Target, a PRD domain-containing protein from Lactobacillus gasseri: MNDLKYFINRLNNHEPDSLPVSKGMIGEIEASYSKAWRIVQRIKELMQEKLEIKLSLSEQTYLTIHIQRLI

Starting design, an 81-residue minibinder: MSEEERRLRRRLVSYFKRAIRFFKRNEDDDEEAHRAMRKLMIDFIIRFLALASGGGDPEEIIEEAIDIFAEVREEFREEES

In silico complex, binder last:
Amino acid sequence: MNDLKYFINRLNNHEPDSLPVSKGMIGEIEASYSKAWRIVQRIKELMQEKLEIKLSLSEQTYLTIHIQRLI
Amino acid sequence: MSEEERRLRRRLVSYFKRAIRFFKRNEDDDEEAHRAMRKLMIDFIIRFLALASGGGDPEEIIEEAIDIFAEVREEFREEES
């Protein structure tokens, strides 16, 4: 129980969309991390289609950066 | 994928399901709760992919993770109706 509550609090304190993401930053991410960005666009489509959840651009960039480190 | 890795994936899914249930019970109609749910799902996807990173196509692994999320989400919808 305490581990779960701690996990949720950690997630809230490390927010993917704490700051706005500029168009220039998106362009750099798409160019530099193109494969990860394409995977995240697929995630976005699946989440909208299956879950009715829309990811913000900030959430998309957060995912892109993390996925890039894993592929 | 080894049987041990499959067990770790099942434990991660079980942890994720408990997190969703706990969160829905405590923050049902709160905008902050909905944001936290999205962050939980993002973290689940990253962790699920990291656990399987040595052995598969990332797109297939991610699709599996989203299907798991959708299944859990459907269980909550049925409970609320």

The site is a largely helical, hydrophobic surface formed by the target's Ile43, Leu46, Met47, Leu51, Tyr62, Leu63, Ile67 and Leu70, with charged residues such as Lys50 and Glu59 alongside. Binder helix 2 lays Met41, Ile42, Ile45, Ile46 and Leu49 across it, while helix 3 contributes Ile62, Ile66 and Phe69. The binder's Arg35, Arg38, Lys39 and Asp67 add salt bridges.

All structures and effects described here are computed, and however plausible, none has been checked by experiment. Each mutant is made from, and compared with, the parent sequence, meaning the best design at that point. Replacements always refer to the binder.

F22W is predicted to be neutral. Phe22, on binder helix 1, has no steady contact with the target, and the larger indole only grazes the target's Leu4. Elsewhere, binder Arg38 trades some packing for a hydrogen bond to the backbone of target Lys54. The extra bulk seems too peripheral to help, and the parent sequence stands.

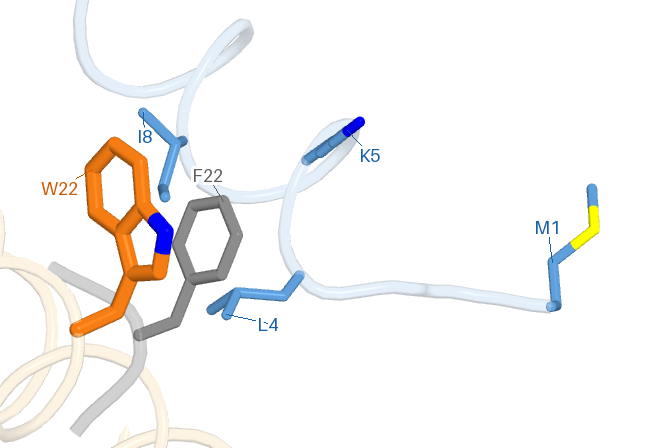
F22W beside target Met1, Leu4, Lys5 and Ile8, with the old side chain gray, the new one orange and target residues blue. Each close-up shows one of several predicted models, with close polar atoms joined by dashes; the text counts only contacts that most of the models share.

The mutant F22V/L49N/I62F is predicted to bind far worse. The model cannot place it reliably, so only the old contacts can guide us. Binder Leu49 lay against target Ile67 and Leu70, where a polar asparagine would be poorly accommodated, and binder Ile62 touched target Ile43, where a ring might not fit. Any of the three replacements could contribute.

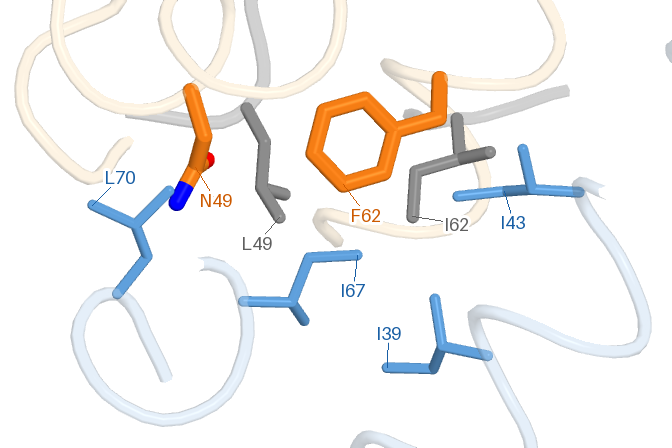
I62F and L49N with target Ile39, Ile43, Ile67 and Leu70.

E59W/D67W, both on helix 3, is predicted to be strongly deleterious, again leaving no dependable binding geometry. Binder Glu59 had no steady target contact, while Asp67 paired with target Lys50. Two large rings in place of two acids remove that salt bridge and may crowd the interface, though their effects cannot be separated.

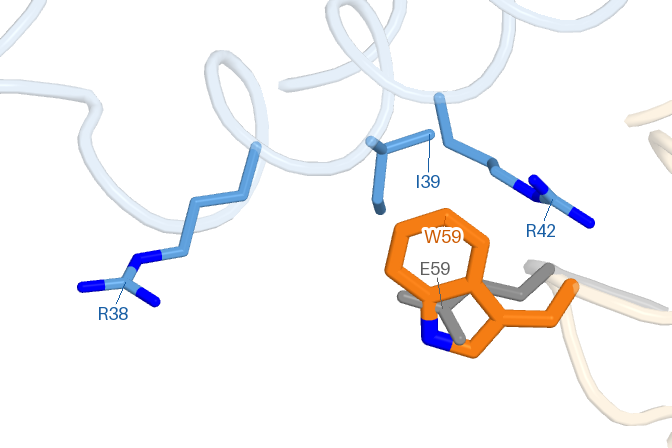
E59W near target Arg38, Ile39 and Arg42.

Y15Q/R35K/I62V is predicted to be beneficial and becomes the parent sequence. Binder position 15 has no steady target contact before or after, and Lys35 loses the salt bridge that arginine made with target Asp17. Val62, although smaller than isoleucine, touches target Ile39 as well as Ile43. Nearby, binder Pro58 gains contact with Ile39, and binder Glu63 pairs with target Arg42. A closer seating of helix 3 is a reasonable inference, but valine cannot be credited alone.

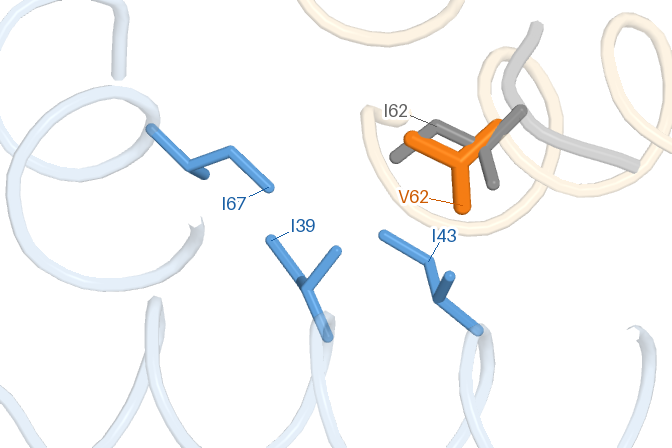
I62V among target Ile39, Ile43 and Ile67.

With F69L, the design is predicted to bind better, and the replacement is carried forward. Leucine rests on target Leu51 just as phenylalanine did. The differences lie elsewhere: binder Asp43 gains a hydrogen bond to target Tyr62, Ile66 reaches target Lys50, and Arg38 bonds to the backbone of target Lys54, while binder Arg38 and Met41 give up some packing. The smaller aliphatic side chain probably lets the helices settle more comfortably.

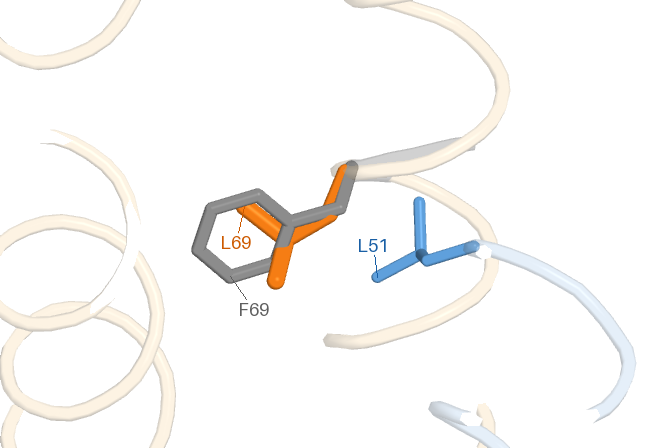
F69L against target Leu51.

A70V should make no real difference to predicted binding. On helix 3, valine turns alanine's glancing contact with target Lys50 and Leu51 into proper packing. However, binder Phe23 loses target Ile8 and binder Pro58 loses target Ile71, perhaps cancelling the gain. The parent sequence keeps alanine.

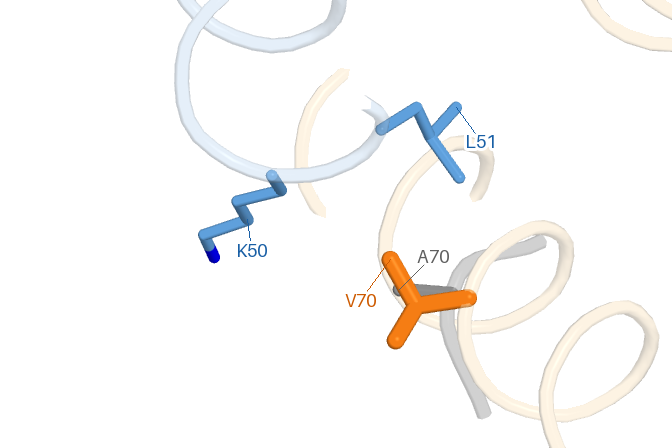
A70V beside target Lys50 and Leu51.

F23L/I66F is predicted to bind worse. On helix 1, Leu23 fails to keep phenylalanine's contact with target Ile8. Binder Ile66 sat among target Ile43, Leu46, Met47 and Lys50, and the new ring keeps the first three while exchanging Lys50 for Leu51. Binder Leu49 also comes away from target Leu70, so the ring may be prising the surfaces apart, although Leu23 could share responsibility.

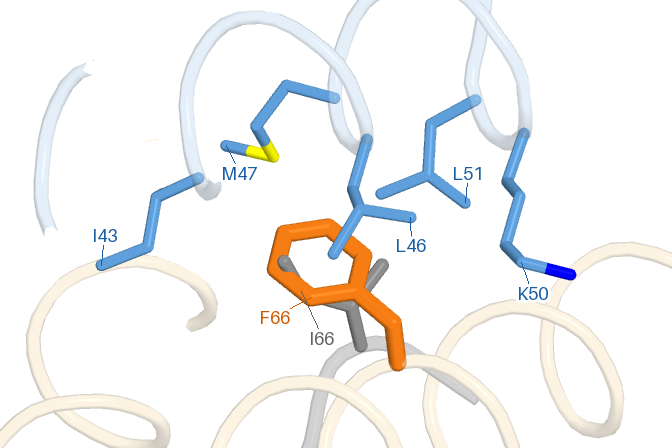
I66F with target Ile43, Leu46, Met47, Lys50 and Leu51.

At the same two positions, F23V/I66G is predicted to be deleterious. Binder Val23 only brushes target Ile8, and Gly66 retains just a faint contact with target Lys50. Glycine leaves a hydrophobic patch uncovered and is also a poor helix former. These two mutants suggest that position 66 suits an intermediate size, with the caveat that both also remove Phe23.

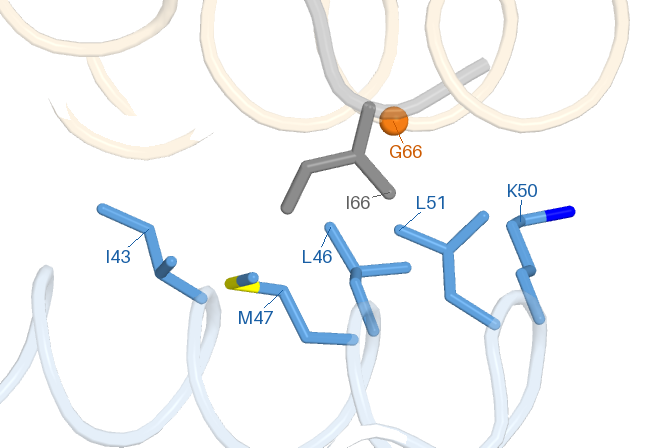
I66G facing target Ile43, Leu46, Met47, Lys50 and Leu51.

For R18W/I46L/L69Y, the prediction is much worse binding. Binder position 18 stays clear of the target. On helix 2, Leu46 keeps target Leu63 and His66 but swaps Tyr62 for Ile67, while binder Tyr69 still touches target Leu51. The binder shifts on the site, and its Asp43 loses the hydrogen bond to Tyr62. Altered branching at 46 or renewed aromatic bulk at 69 could each disturb the fit.

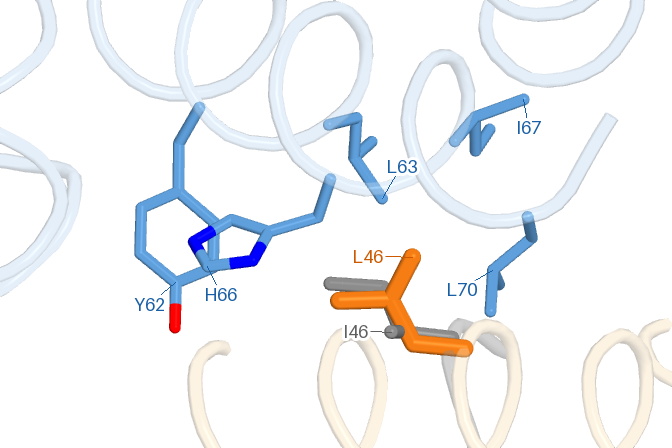
I46L among target Tyr62, Leu63, His66, Ile67 and Leu70.

R18Q/A50G is predicted to be neutral and is not kept. Binder position 18 again makes no steady contact. Removing the methyl group at 50, on helix 2, weakens the contact with target Leu70, while binder Glu63 picks up a salt bridge to target Lys50. The alanine contact appears dispensable in this combination.

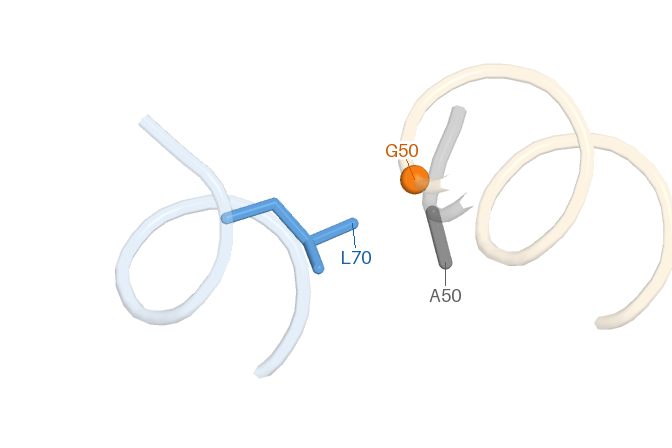
A50G next to target Leu70.

Q15E/E63Y/D67Q leaves predicted binding essentially unchanged. Binder Glu15 makes no steady target contact. Tyr63 gives up the salt bridge to target Arg42 but lies against target Leu46 and Lys50, and binder Gln67 replaces the salt bridge to Lys50 with a hydrogen bond. Packing and neutral polar contacts can apparently stand in for these charge pairs, without improving on the parent sequence.

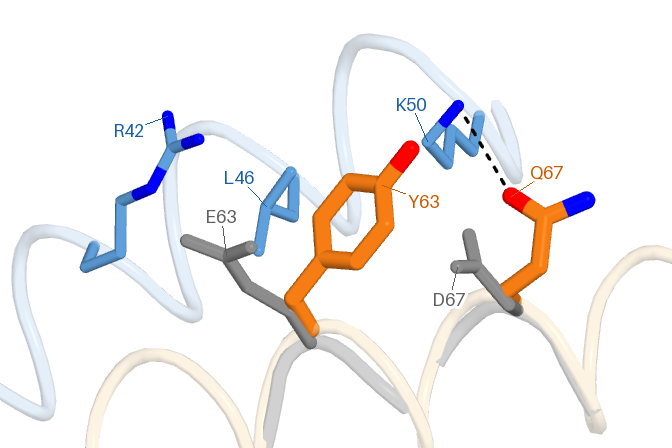
E63Y and D67Q with target Arg42, Leu46 and Lys50.

The mutant K39Y/L69W is predicted to bind worse. On helix 2, Tyr39 keeps lysine's contact with target Pro16 and exchanges Asn12 for Leu11. Binder Trp69 still meets target Leu51, but binder Ile42 loses target Leu55, and the Asp43 hydrogen bond to target Tyr62 disappears. Both losses also accompanied Tyr69, which hints that a ring at 69 fits poorly, though Tyr39 may contribute here.

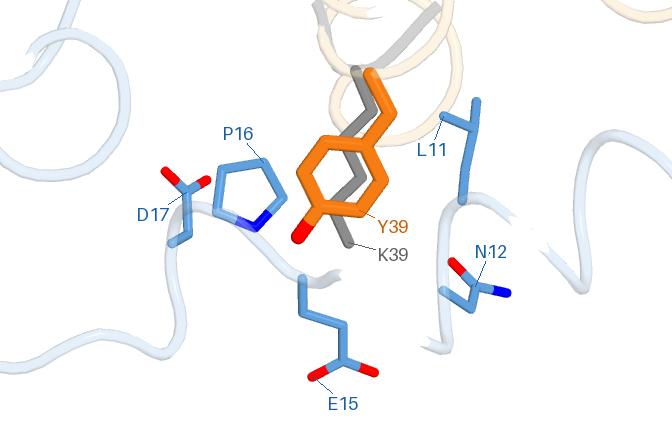
K39Y near target Leu11, Asn12, Glu15, Pro16 and Asp17.

R47K/P58L/R73M is predicted to be neutral, so the parent sequence stays. Binder position 47 has no steady contact either way, and Leu58 keeps target Ile39 but loses Ile71. Binder Met73 preserves the packing on target Leu51, though it cannot make arginine's hydrogen bond to that residue's backbone. The binder moves, gaining some hydrophobic contacts and shedding others, which may explain the even result.

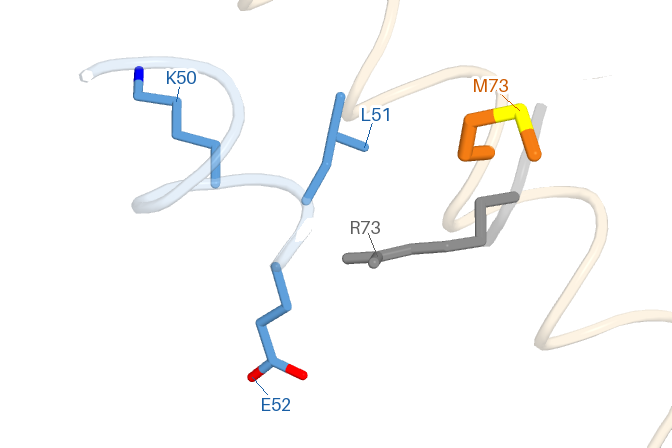
R73M beside target Lys50, Leu51 and Glu52.

K39R has no appreciable predicted effect and is set aside. Arginine keeps the positive charge and the contact with target Pro16, touching Glu15 instead of Asn12. Binder Asp43 loses its hydrogen bond to target Tyr62, so that bond alone seems unlikely to explain the larger changes in other mutants.

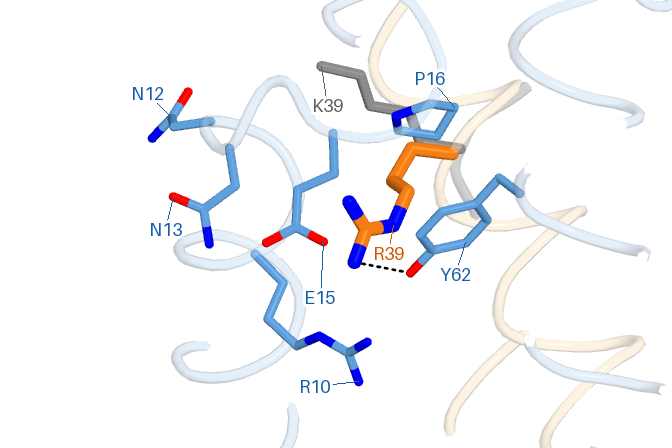
K39R with target Asn12, Glu15, Pro16 and Tyr62.

I46R is predicted to be severely deleterious. Binder Ile46 lay against target Tyr62, Leu63 and His66. Arginine still reaches the two rings but loses Leu63, and binder Leu49 parts from target Leu70. This single replacement shows how sensitive the position is, probably because a long, charged side chain cannot fill the hydrophobic space that isoleucine occupies.

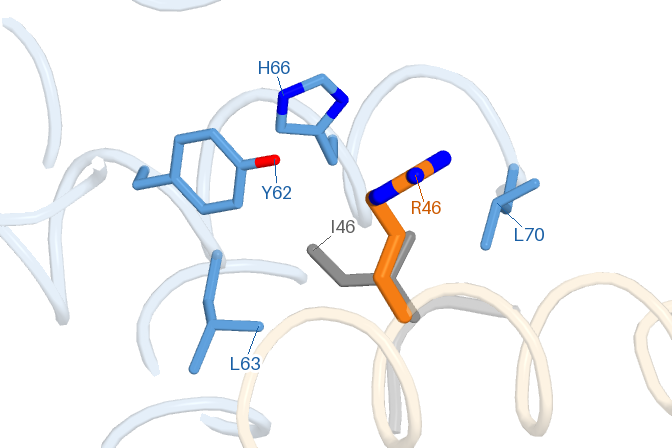
I46R against target Tyr62, Leu63, His66 and Leu70.

L40V/S53K is predicted to bind better, and both replacements enter the parent sequence. On helix 2, Val40 touches target Leu11 as leucine did, while binder position 53, in the loop before helix 3, has no steady target contact with either side chain. The contacts do not explain the gain or reveal which replacement supplies it.

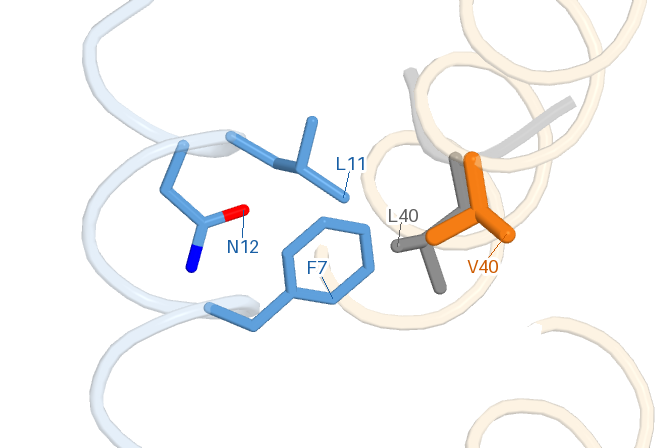
L40V near target Phe7, Leu11 and Asn12.

E59Q/E63S/L69N is predicted to bind far worse, with no reliable placement on the target. In the parent sequence, binder Glu59 grazes target Ile39, Glu63 contacts target Arg42 and Leu46, and Leu69 covers target Leu51. Since the Arg42 salt bridge was expendable earlier, polar asparagine against Leu51 is a plausible cause, but removing two acids and shortening position 63 may matter too.

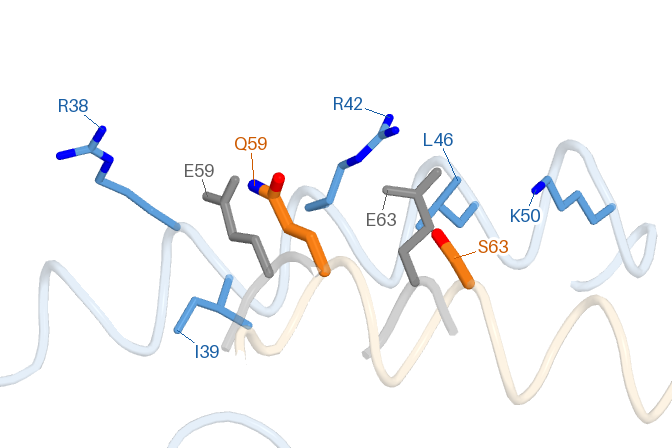
E59Q and E63S laid onto the parent sequence's pose, with target Arg38, Ile39, Arg42, Leu46 and Lys50.

A large predicted loss follows F48Y/V62G. Binder position 48 has no steady target contact with either ring, though an added hydroxyl could affect the binder's own packing. Gly62 loses both of valine's partners, target Ile39 and Ile43, and binder Leu49 leaves target Leu70. If smaller size helped when valine replaced isoleucine, removing the side chain altogether probably goes too far.

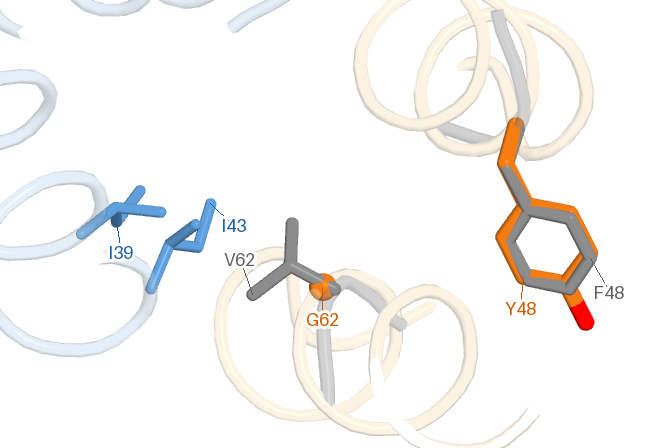
V62G and F48Y with target Ile39 and Ile43.

R18A/A36L/I66V is predicted to be neutral and is not adopted. Binder Ala18 makes no steady contact, and Leu36, on helix 2, only skims target Leu11. Binder Val66 holds target Leu46 and Met47 while losing Ile43 and Lys50, and binder Ala70 gains packing on target Leu51. A modestly smaller aliphatic residue thus seems tolerable at 66.

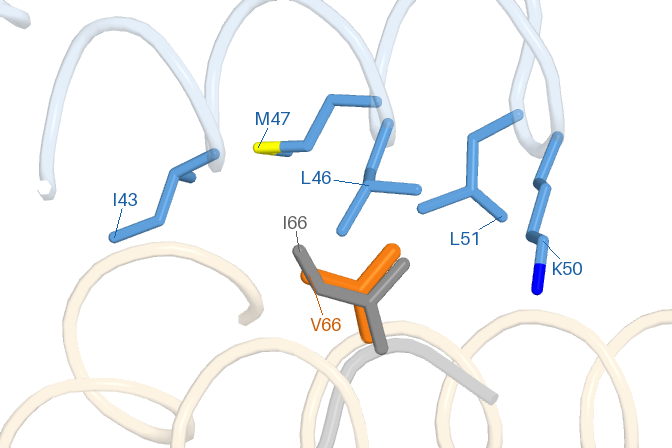
I66V among target Ile43, Leu46, Met47, Lys50 and Leu51.

The best design overall carries Y15Q/R35K/L40V/S53K/I62V/F69L. It is predicted to bind far better than the starting design, with a confidently modelled interface.

Final sequence: MSEEERRLRRRLVSQFKRAIRFFKRNEDDDEEAHKAMRKVMIDFIIRFLALAKGGGDPEEIVEEAIDILAEVREEFREEES

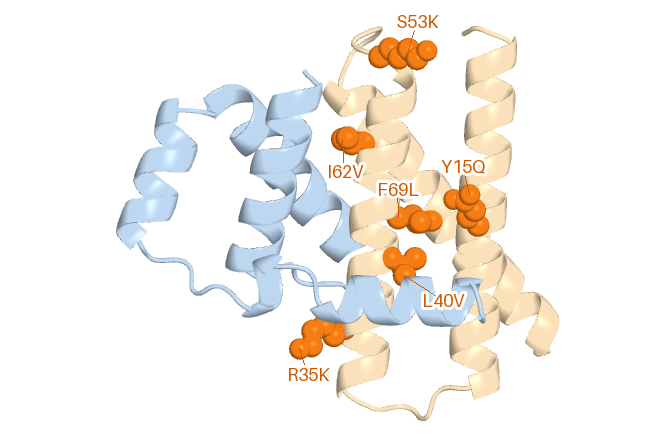
The final complex, with the target pale blue, the binder pale orange and side chains that differ from the start shown as orange spheres.

For this target, the predictions favor two helices bearing closely fitted aliphatic side chains. On binder helix 2, Ile42 and Ile46 cover the target's Tyr62 and Leu63, Ile45 meets Ile43 and Met47, and Leu49 meets Ile67 and Leu70. Position 46 is best left as isoleucine. On binder helix 3, the favored residues are valine at 62 against target Ile39 and Ile43, isoleucine or valine at 66 against target Leu46 and Met47, and leucine at 69 against target Leu51.

The polar rim appears more forgiving. Binder Arg38 pairs with target Glu59, and binder Glu63 and Asp67 with target Arg42 and Lys50, but the latter two can give way to side chains that keep other contacts there. Binder position 39 accepts lysine or arginine.

The clearest thing to avoid is arginine at binder position 46. The predictions also disfavor rings at 62, 66 and 69, glycine at 62 and 66, and asparagine at 49 and 69, although most of that evidence comes from combined replacements. Added bulk brings no predicted gain in any of these mutants, whereas every improved one includes a slightly smaller side chain that keeps its hydrophobic contact.